# Mutations in a minibinder against a HEPN-like nuclease

The target was a MAE_28990/MAE_18760 family HEPN-like nuclease from Burkholderiales, or possibly one domain of it.

Target sequence: MSKVHTEEEFSTLLDNNLTDRIRELSDLKSAVSDATYATRDVLLKAVVALAYAHWEGFVKFSAQRYFDFITARRLPFKRLNPQFYKNSFLARLNALSASKVSLTARYELIDNILDSKGKTFRSVNKDLIDTGSNLKFSVLQDICSVCGLNSDKFSAEEDFIDRILLKRRNAIAHGDEAEVGIGEVDDVIQRTIGLMRQFKNELENTIYSKGYLSSNVPALERAQG

Starting binder sequence: MDEDEADDRVLRLILRTFRRQLRDYREFGYDDDDDDFDGDDDDDYVDELEKIVRNIFREFLEVRRKLRAEEERRRRRRRRRR

Structure prediction before any mutation:
């Protein structure tokens, strides 16, 4: 498992990853401006597709590191934000809705929910951060929820995420028409960087404020950050 | 700068981004001992990224092929006049 034991280690991992992505996007912008006229339209599509790839990749990377930080606490669910306890039952709840499940199995799940708050949060189901290769705004909202974040800071970006990035990335992946103008490149890159910075900031803020802990943790323990 | 060199620089940057996504995907949480290959969700991420890179490279190479063919036809015309 990764080494994310402290706030500083978490921030350093995210800073390094984000800095590299920003550099790669800036390099791509410069290189496309120097490209030959005959190939420019193809390479402009790459700007949009790779901006989306950086955005989706950063969300997955940073959310995974956040869960690594939380599990490294070795705390029982009752000491954590209730969201993490809820997350631990999602796979079994999905199985109930997808199949003929006996009454006994349903009662066993309910009993586990009632009785398991003392268990240590040690691992995370990888499917919790499921973008489905389709990180539209509603999926981002779901990811924020499983991380214990609200998504309000992203609401103004729904059209950018869904239409400007994702819809065109999908067209490119399927060989369909996707028109990208040289005049929009800087805006696409800057707004993509802004999205990644905002998601990093939300994770860092919840760590700093101890938002991953239960509200019933004694005030002295919460203040020892 | 040579036209080929400018375009090649962009292609190398595309490949660098592709390698980064794969590295991040694999670095923290992949167990080489995962025999219960159900594989669907994580493979979709890599598969979509590969489609994107493949389609961009294919389209780029087709443009270059057409430009090379046109240049050769112009060379043959010039040789016939002499």
């Amino acid at each position: 498992m990764s080494k994310v034991h402290t706030e500083e280690e978490f921030s350093t991992l995210l800073d390094n990853n984000l800095t590299d992505r920003i550099r790669e996007l800036s390099d791509l912008k410069s290189a496309v401006s120097d490209a030959t006229y005959a190939t420019r339209d193809v390479l402009l599509k790459a700007v949009v597709a790779l901006a989306y790839a950086h955005w989706e990749g950063f969300v997955k990377f940073s959310a995974q590191r956040y869960f690594d930080f939380i599990t490294a606490r070795r705390l029982p669910f009752k000491r954590l934000n209730p969201q993490f306890y809820k997350n631990s039952f999602l796979a079994r709840l999905n199985a109930l809705s997808a199949s003929k499940v006996s009454l006994t199995a349903r009662y066993e799940l309910i009993d586990n929910i009632l009785d398991s708050k003392g268990k240590t949060f040690r691992s995370v189901n990888k499917d919790l951060i499921d973008t489905g290769s389709n990180l539209k705004f509603s999926v981002l909202q779901d990811i924020c929820s499983v991380c214990g974040l609200n998504s309000d800071k992203f609401s103004a970006e729904e059209d950018f995420i869904d239409r400007i990035l994702l819809k065109r990335r999908n067209a490119i992946a399927h060989g369909d028409e996707a028109e990208v103008g040289i005049g929009e490149v800087d805006d696409v890159i800057q707004r993509t960087i802004g999205l990644m910075r905002q998601f990093k900031n939300e994770l860092e803020n919840t760590i700093y404020s101890k938002g991953y802990l239960s509200s019933n943790v004694p005030a002295l323990e919460r203040a020892q950050g | 700068m040579d036209e080929d060199e400018a375009d090649d620089r962009v292609l190398r940057l595309i490949l660098r981004t592709f390698r980064r996504q794969l590295r991040d995907y694999r670095e923290f949480g992949y167990d080489d001992d995962d025999d219960d290959f159900d594989g669907d969700d994580d493979d979709d991420y890599v598969d979509e990224l590969e489609k994107i890179v493949r389609n961009i490279f294919r389209e780029f190479l087709e443009v270059r092929r057409k430009l090379r063919a046109e240049e050769e036809r112009r060379r043959r015309r010039r040789r016939r006049r002499r």

Binding was never measured; every structure and outcome described here is a computed prediction.

1. The V10F, R20Q, D24L, D41K mutant was modelled as a weaker binder than its parent sequence, the starting design. In the binder's first helix, Val10 had rested against the target's Ala31, Val32 and Leu43, whereas the bulkier Phe10 met Leu43 and Ala46. Gln20 gave up salt bridges to target Asp20 and Glu24, and Leu24 lost polar bonds to target Asn17 and Arg21. These losses may have outweighed the relief of charge repulsion in the second helix, where Lys41 replaced an aspartate near target Asp130.

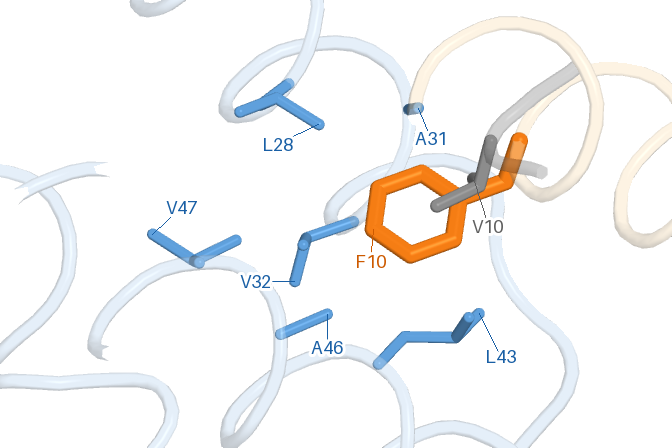
V10F beside target Ala31, Val32, Leu43 and Ala46, with the old side chain in gray, the new one in orange and target residues in blue. The close-ups each come from a single predicted structure, whose polar contacts are dashed; the text counts only contacts that most of the models share.

2. With L13R, F28E, Y45F and E48M, the predicted complex seemed far more loosely bound. The mutant could not be placed reliably, so its contacts were unknown. In the parent sequence, Leu13 had touched target Asp27 and Leu28, Phe28 had met Phe61, Tyr45 had met Glu56 and Lys60, and Glu48 had met Ser133. Putting charges at the two hydrophobic positions, 13 and 28, was a plausible cause.

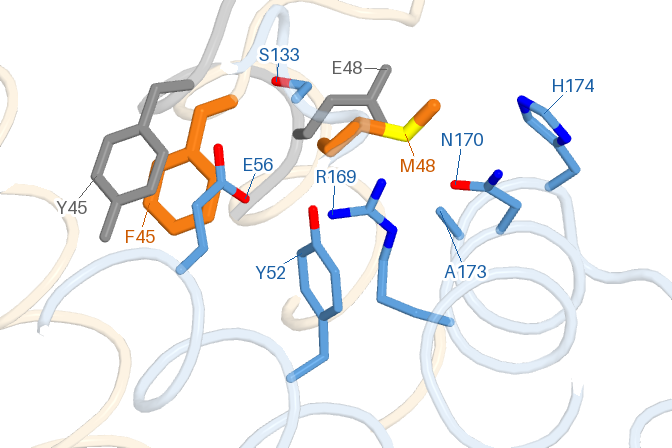
Y45F and E48M near target Glu56, Ser133, Arg169 and Ala173.

3. L13I, D44A and I52S together gave what was probably a better binder, according to the prediction. Ile13 preserved the contacts with target Asp27 and Leu28, and position 44 still only grazed Ser133. Ile52 had pressed against target Arg169 and Ala173, which the smaller Ser52 merely brushed. Binder Glu48 now reached Arg169 and Leu49 reached Ala53, so a smaller side chain may have let the second helix settle differently. This mutant became the parent sequence.

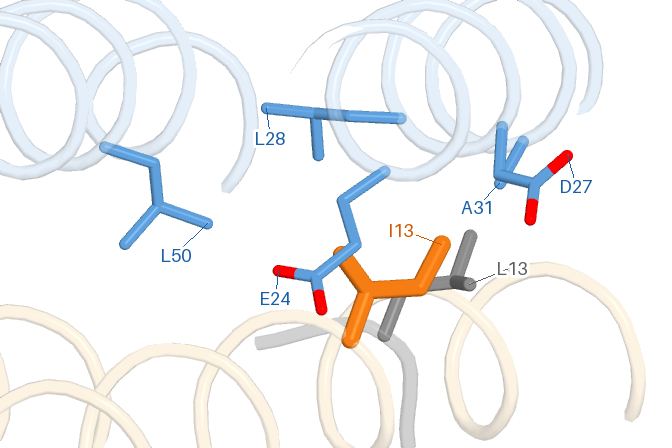
L13I beside target Asp27, Leu28 and Ala31.

4. Between the E3L, E59L, F60I, L67G mutant and the parent sequence, the better predicted binder was the parent, by a wide margin. Leu3 stayed against target Thr36 but lacked the earlier backbone hydrogen bond, and binder Asp7 lost its bond to the Thr36 backbone. Leu59 still touched target Val42 but could not keep the salt bridge to Lys45. Ile60 lost Thr39, and Gly67, a poor helix former, lost Ala38. Any of these could have loosened this end of the interface.

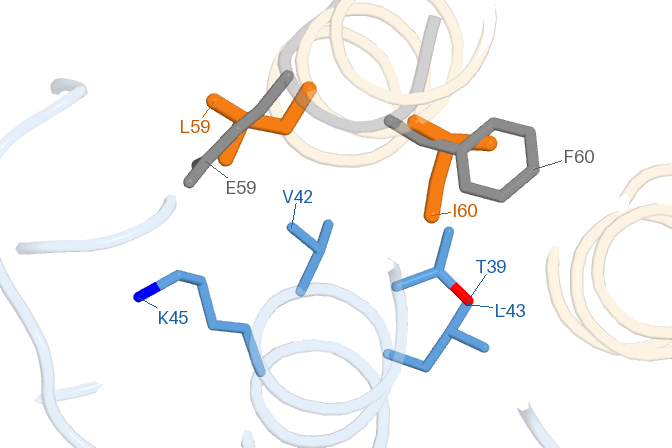
F60I and E59L against target Thr39, Val42, Leu43 and Lys45.

5. The E27Y, E48L, S52D mutant was, in the model, seemingly a much weaker binder, and its placement was uncertain. Glu27 had made no consistent contact, while Glu48 had lain against target Ser133, Arg169 and Ala173. Ser52 had sat near target Ala49, Ile172 and Ala173, and a carboxylate among these nonpolar groups may have been costly to shield from water.

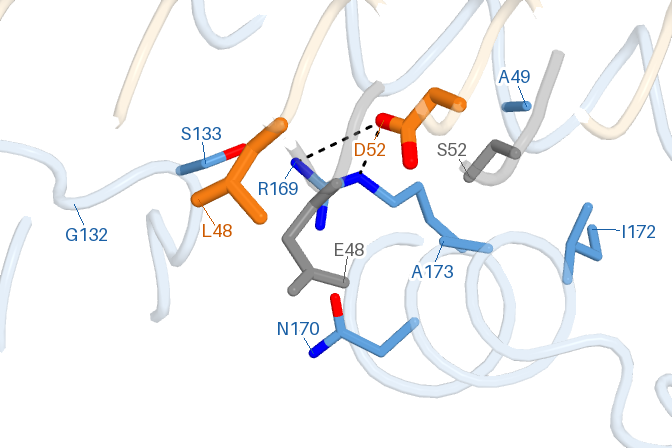
E48L and S52D near target Ala49, Ser133, Arg169, Ile172 and Ala173.

6. With V10I, Q21A, F28D and V63A, the complex was predicted to be much less tightly bound. Ile10 kept target Ala31 and Leu43 but lost Val32, Ala21 lost a hydrogen bond to the Ala53 backbone, and Ala63 no longer reached Thr39. Binder Asp7 also lost hydrogen bonds to target Thr36. Asp28 gained a salt bridge with target Arg65, which apparently did not compensate.

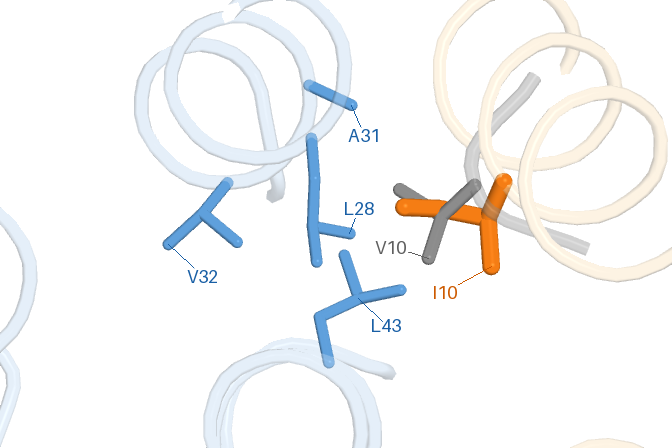
V10I among target Leu28, Ala31, Val32 and Leu43.

7. E27W, K51V and E59V yielded what was probably a far worse binder, for which the prediction offered no dependable arrangement. Position 27 had had no regular partner, and Lys51 had touched target Ala173. Val59 could not reproduce the salt bridge to target Lys45. Valine also favors helices less than either residue it replaced, so the second helix itself may have suffered.

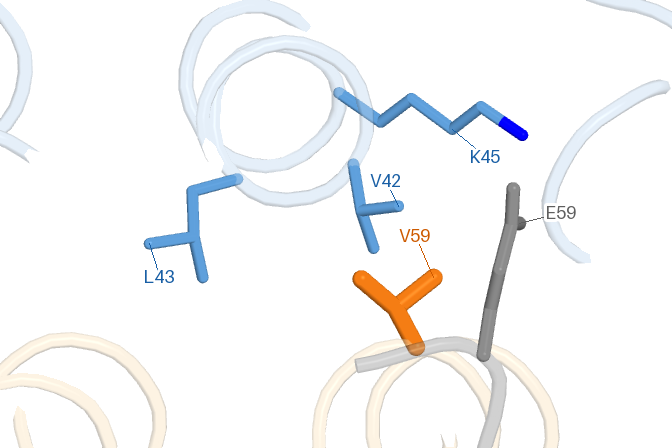
E59V, laid onto the earlier design's pose, beside target Val42, Leu43 and Lys45.

8. Of the V10Y, L11W, N55R, E59Q mutant and the parent sequence, the parent was by far the better predicted binder. The mutant's position on the target was unresolved. Large rings at 10 and 11 may have crowded the surface around target Leu43, which Val10 had contacted and Leu11 had skimmed. The mutations also removed Asn55, hydrogen-bonded to the backbone of target Ile172 and Ala173, and the charge that had paired with target Lys45.

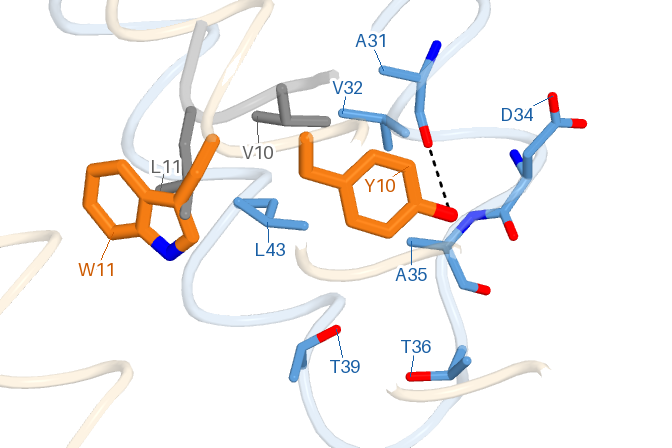
V10Y and L11W near target Ala31, Val32, Thr39 and Leu43.

9. The Q21V, D31E mutant was modelled as a stronger binder. Val21 gave up the glutamine's hydrogen bond to the backbone of target Ala53, and neither new side chain made a lasting contact in this comparison. Binder Tyr45 gained contact with target Gly57, including a backbone hydrogen bond. That shift may have helped, but the mutated residues' own contacts did not explain the gain. Both mutations passed into the parent sequence.

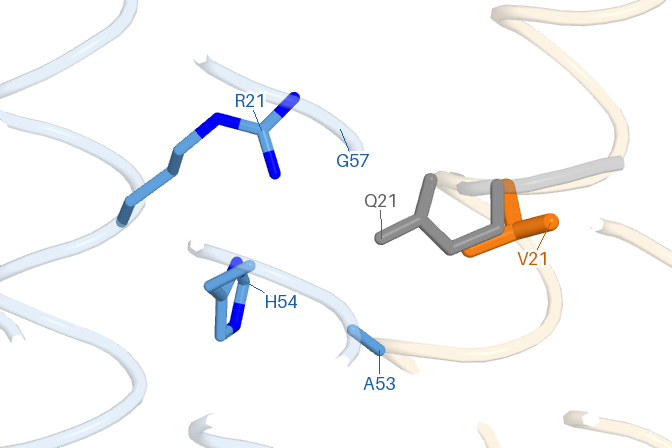
Q21V near target Arg21, Ala53, His54 and Gly57.

10. With D24N, F28L, D32N and E48M, the modelled complex seemed more tightly bound. Asn24 exchanged a salt bridge with target Arg21 for hydrogen bonds to both Asn17 and Arg21. Leu28 settled against target Lys60 and Phe61, whereas Phe28 had by now lacked a steady partner. Met48 retained target Ser133 and Arg169 and added Asn170 and Ala173, as a flexible nonpolar chain might on an uneven surface. Asn32, in a loop, stayed clear of the target. All four were carried forward, although their separate contributions were unknown.

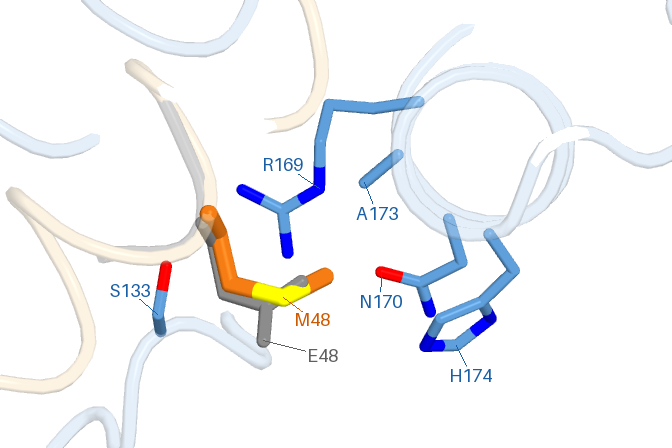
E48M against target Ser133, Arg169, Asn170 and Ala173.

11. L28M and I56L produced a probably much worse binder in the prediction. Met28 kept target Phe61 but lost Lys60. Ile56 had fitted among target Val42, Lys45, Ala46 and Ile172, and Leu56 no longer reached Val42. Binder Val10 and Met48 also lost contacts. Both mutations conserved hydrophobicity, which suggested that side-chain shape mattered at one or both sites.

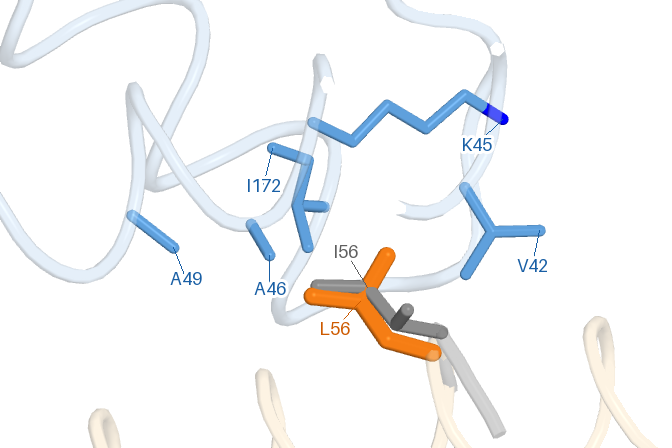
I56L among target Val42, Lys45, Ala46 and Ile172.

12. Set against the D7W, L28I, N55M, I56M mutant, the parent sequence was much the better predicted binder. Trp7 replaced hydrogen bonds to target Thr36 and Thr39 with a contact at Val42, and binder Val10 lost Ala31, Val32 and Asp34. Ile28 moved from target Lys60 and Phe61 to Lys126. Met55 lost the bonds to the target backbone, and Met56, like Leu56, missed Val42. These changes suggested that the binder had shifted out of its earlier fit.

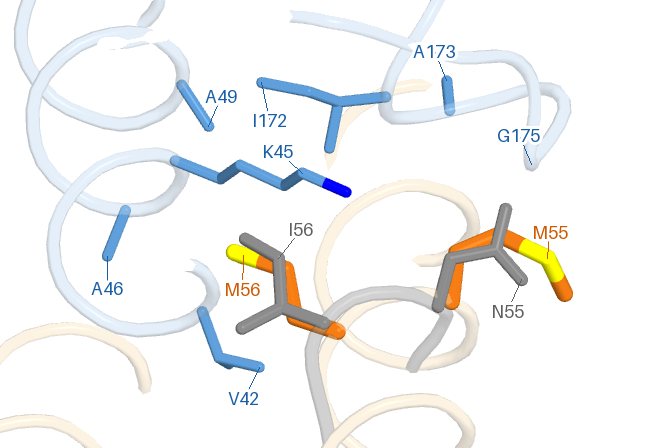
I56M and N55M near target Val42, Ala46, Ile172, Ala173 and Gly175.

13. The L49V, K51L mutant was seemingly a weaker binder when modelled. Leu49 had lightly touched target Leu50 and Ala53, and Val49 brushed only Ala53. Leu51 met target Ala173 just as Lys51 had, while binder Met48 lost Asn170. Such small contact changes did not clearly account for the decline.

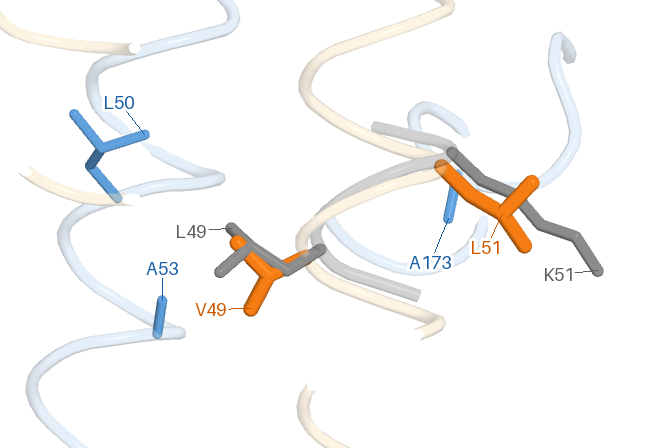
K51L and L49V near target Leu50, Ala53 and Ala173.

14. With T17A and N55Q, the predicted complex seemed about as tightly bound as before. Ala17 still touched target Leu50. Gln55 lost the hydrogen bonds to the backbone of target Ile172 and Ala173 and lay against Gly175 instead. Binder Phe18 gained contacts with target Ala49 and Leu50, perhaps offsetting that loss. The parent sequence was retained.

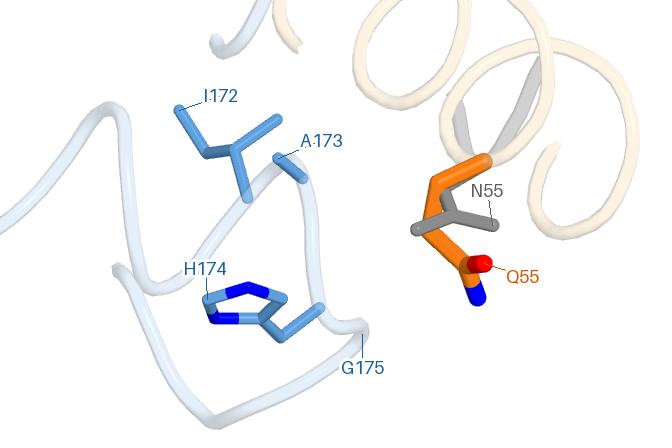
N55Q beside target Ile172, Ala173, His174 and Gly175.

15. E3D and R20I gave what the prediction marked as probably a worse binder. Asp3 remained against target Thr36 and added a backbone hydrogen bond, while Ile20 touched target Glu24 as Arg20 had. Binder Val10 lost Asp34 and Ala35, although neighboring residues gained contacts. Removing a positive charge beside an acidic target surface may have hurt, but the contacts left the cause open.

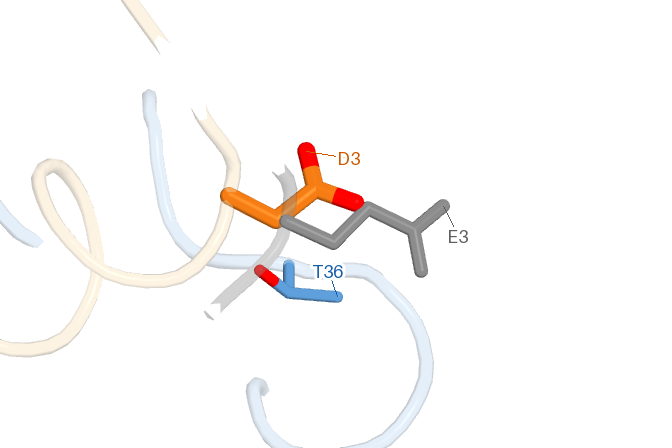
E3D beside target Thr36.

16. Of the T17A, N55Q, L67A mutant and the parent sequence, neither was clearly the better predicted binder. Ala17 again met target Leu50, and Gln55 lay along Ala173, His174 and Gly175 without the former hydrogen bonds. Ala67 lost target Ala38, which binder Val63 now touched. Since mutant 14 differed only in keeping Leu67, that leucine appeared to contribute little in this background. The parent sequence again stood.

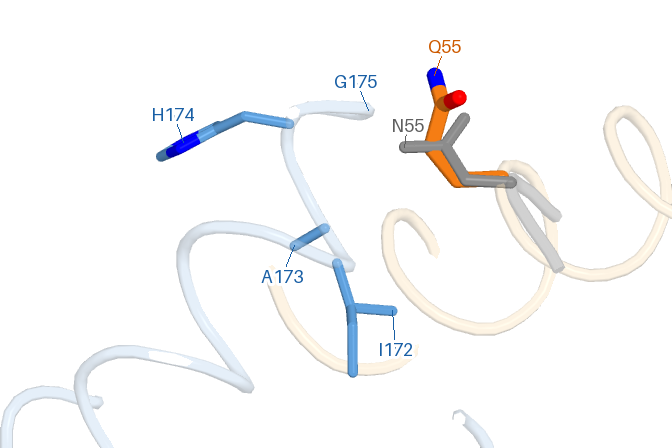
N55Q near target Ile172, Ala173, His174 and Gly175.

The best design was mutant 10, which carried L13I, Q21V, D24N, F28L, D31E, D32N, D44A, E48M and I52S. It was predicted to bind far better than the starting design, through a confidently modelled interface.

Final binder sequence: MDEDEADDRVLRIILRTFRRVLRNYRELGYENDDDDFDGDDDDAYVDMLEKSVRNIFREFLEVRRKLRAEEERRRRRRRRRR

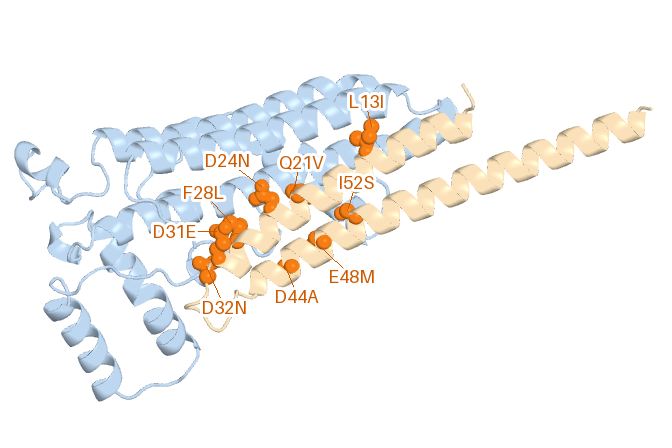
The whole final complex, with the target in pale blue, the binder in pale orange and the side chains that differ from the start as orange spheres.

The predictions favored two helices with closely fitting nonpolar side chains and a few polar anchors, although every mutant combined mutations and no single one was tested alone. In the binder's first helix, they favored Asp7 bonded to target Thr36 and Thr39, a compact Val10 among Ala31, Val32 and Leu43, and aliphatic residues at 13 and 14. Further along, the preferred design placed Arg20 by target Glu24, Val21 by Ala53 and His54, Asn24 bonded to Asn17 and Arg21, and Leu28 against Lys60 and Phe61.

In the second helix, the predictions favored Tyr45 by target Ala53 and Gly57, Met48 along Arg169 to Ala173, and a small, uncharged residue at 52. Ile56 fitted between target Val42 and Ile172, Glu59 paired with Lys45, and Phe60 covered Thr39 and Leu43. Alanine at 17 with glutamine at 55 was tolerated, with or without alanine at 67.

The changes to avoid, judging from the mutants predicted to bind worse, were larger side chains at 10, charges at 13, 28 or 52, and loss of the acid at 7 or 59 or the arginine at 20. Even conservative hydrophobic replacements of Leu28 and Ile56 accompanied large predicted losses.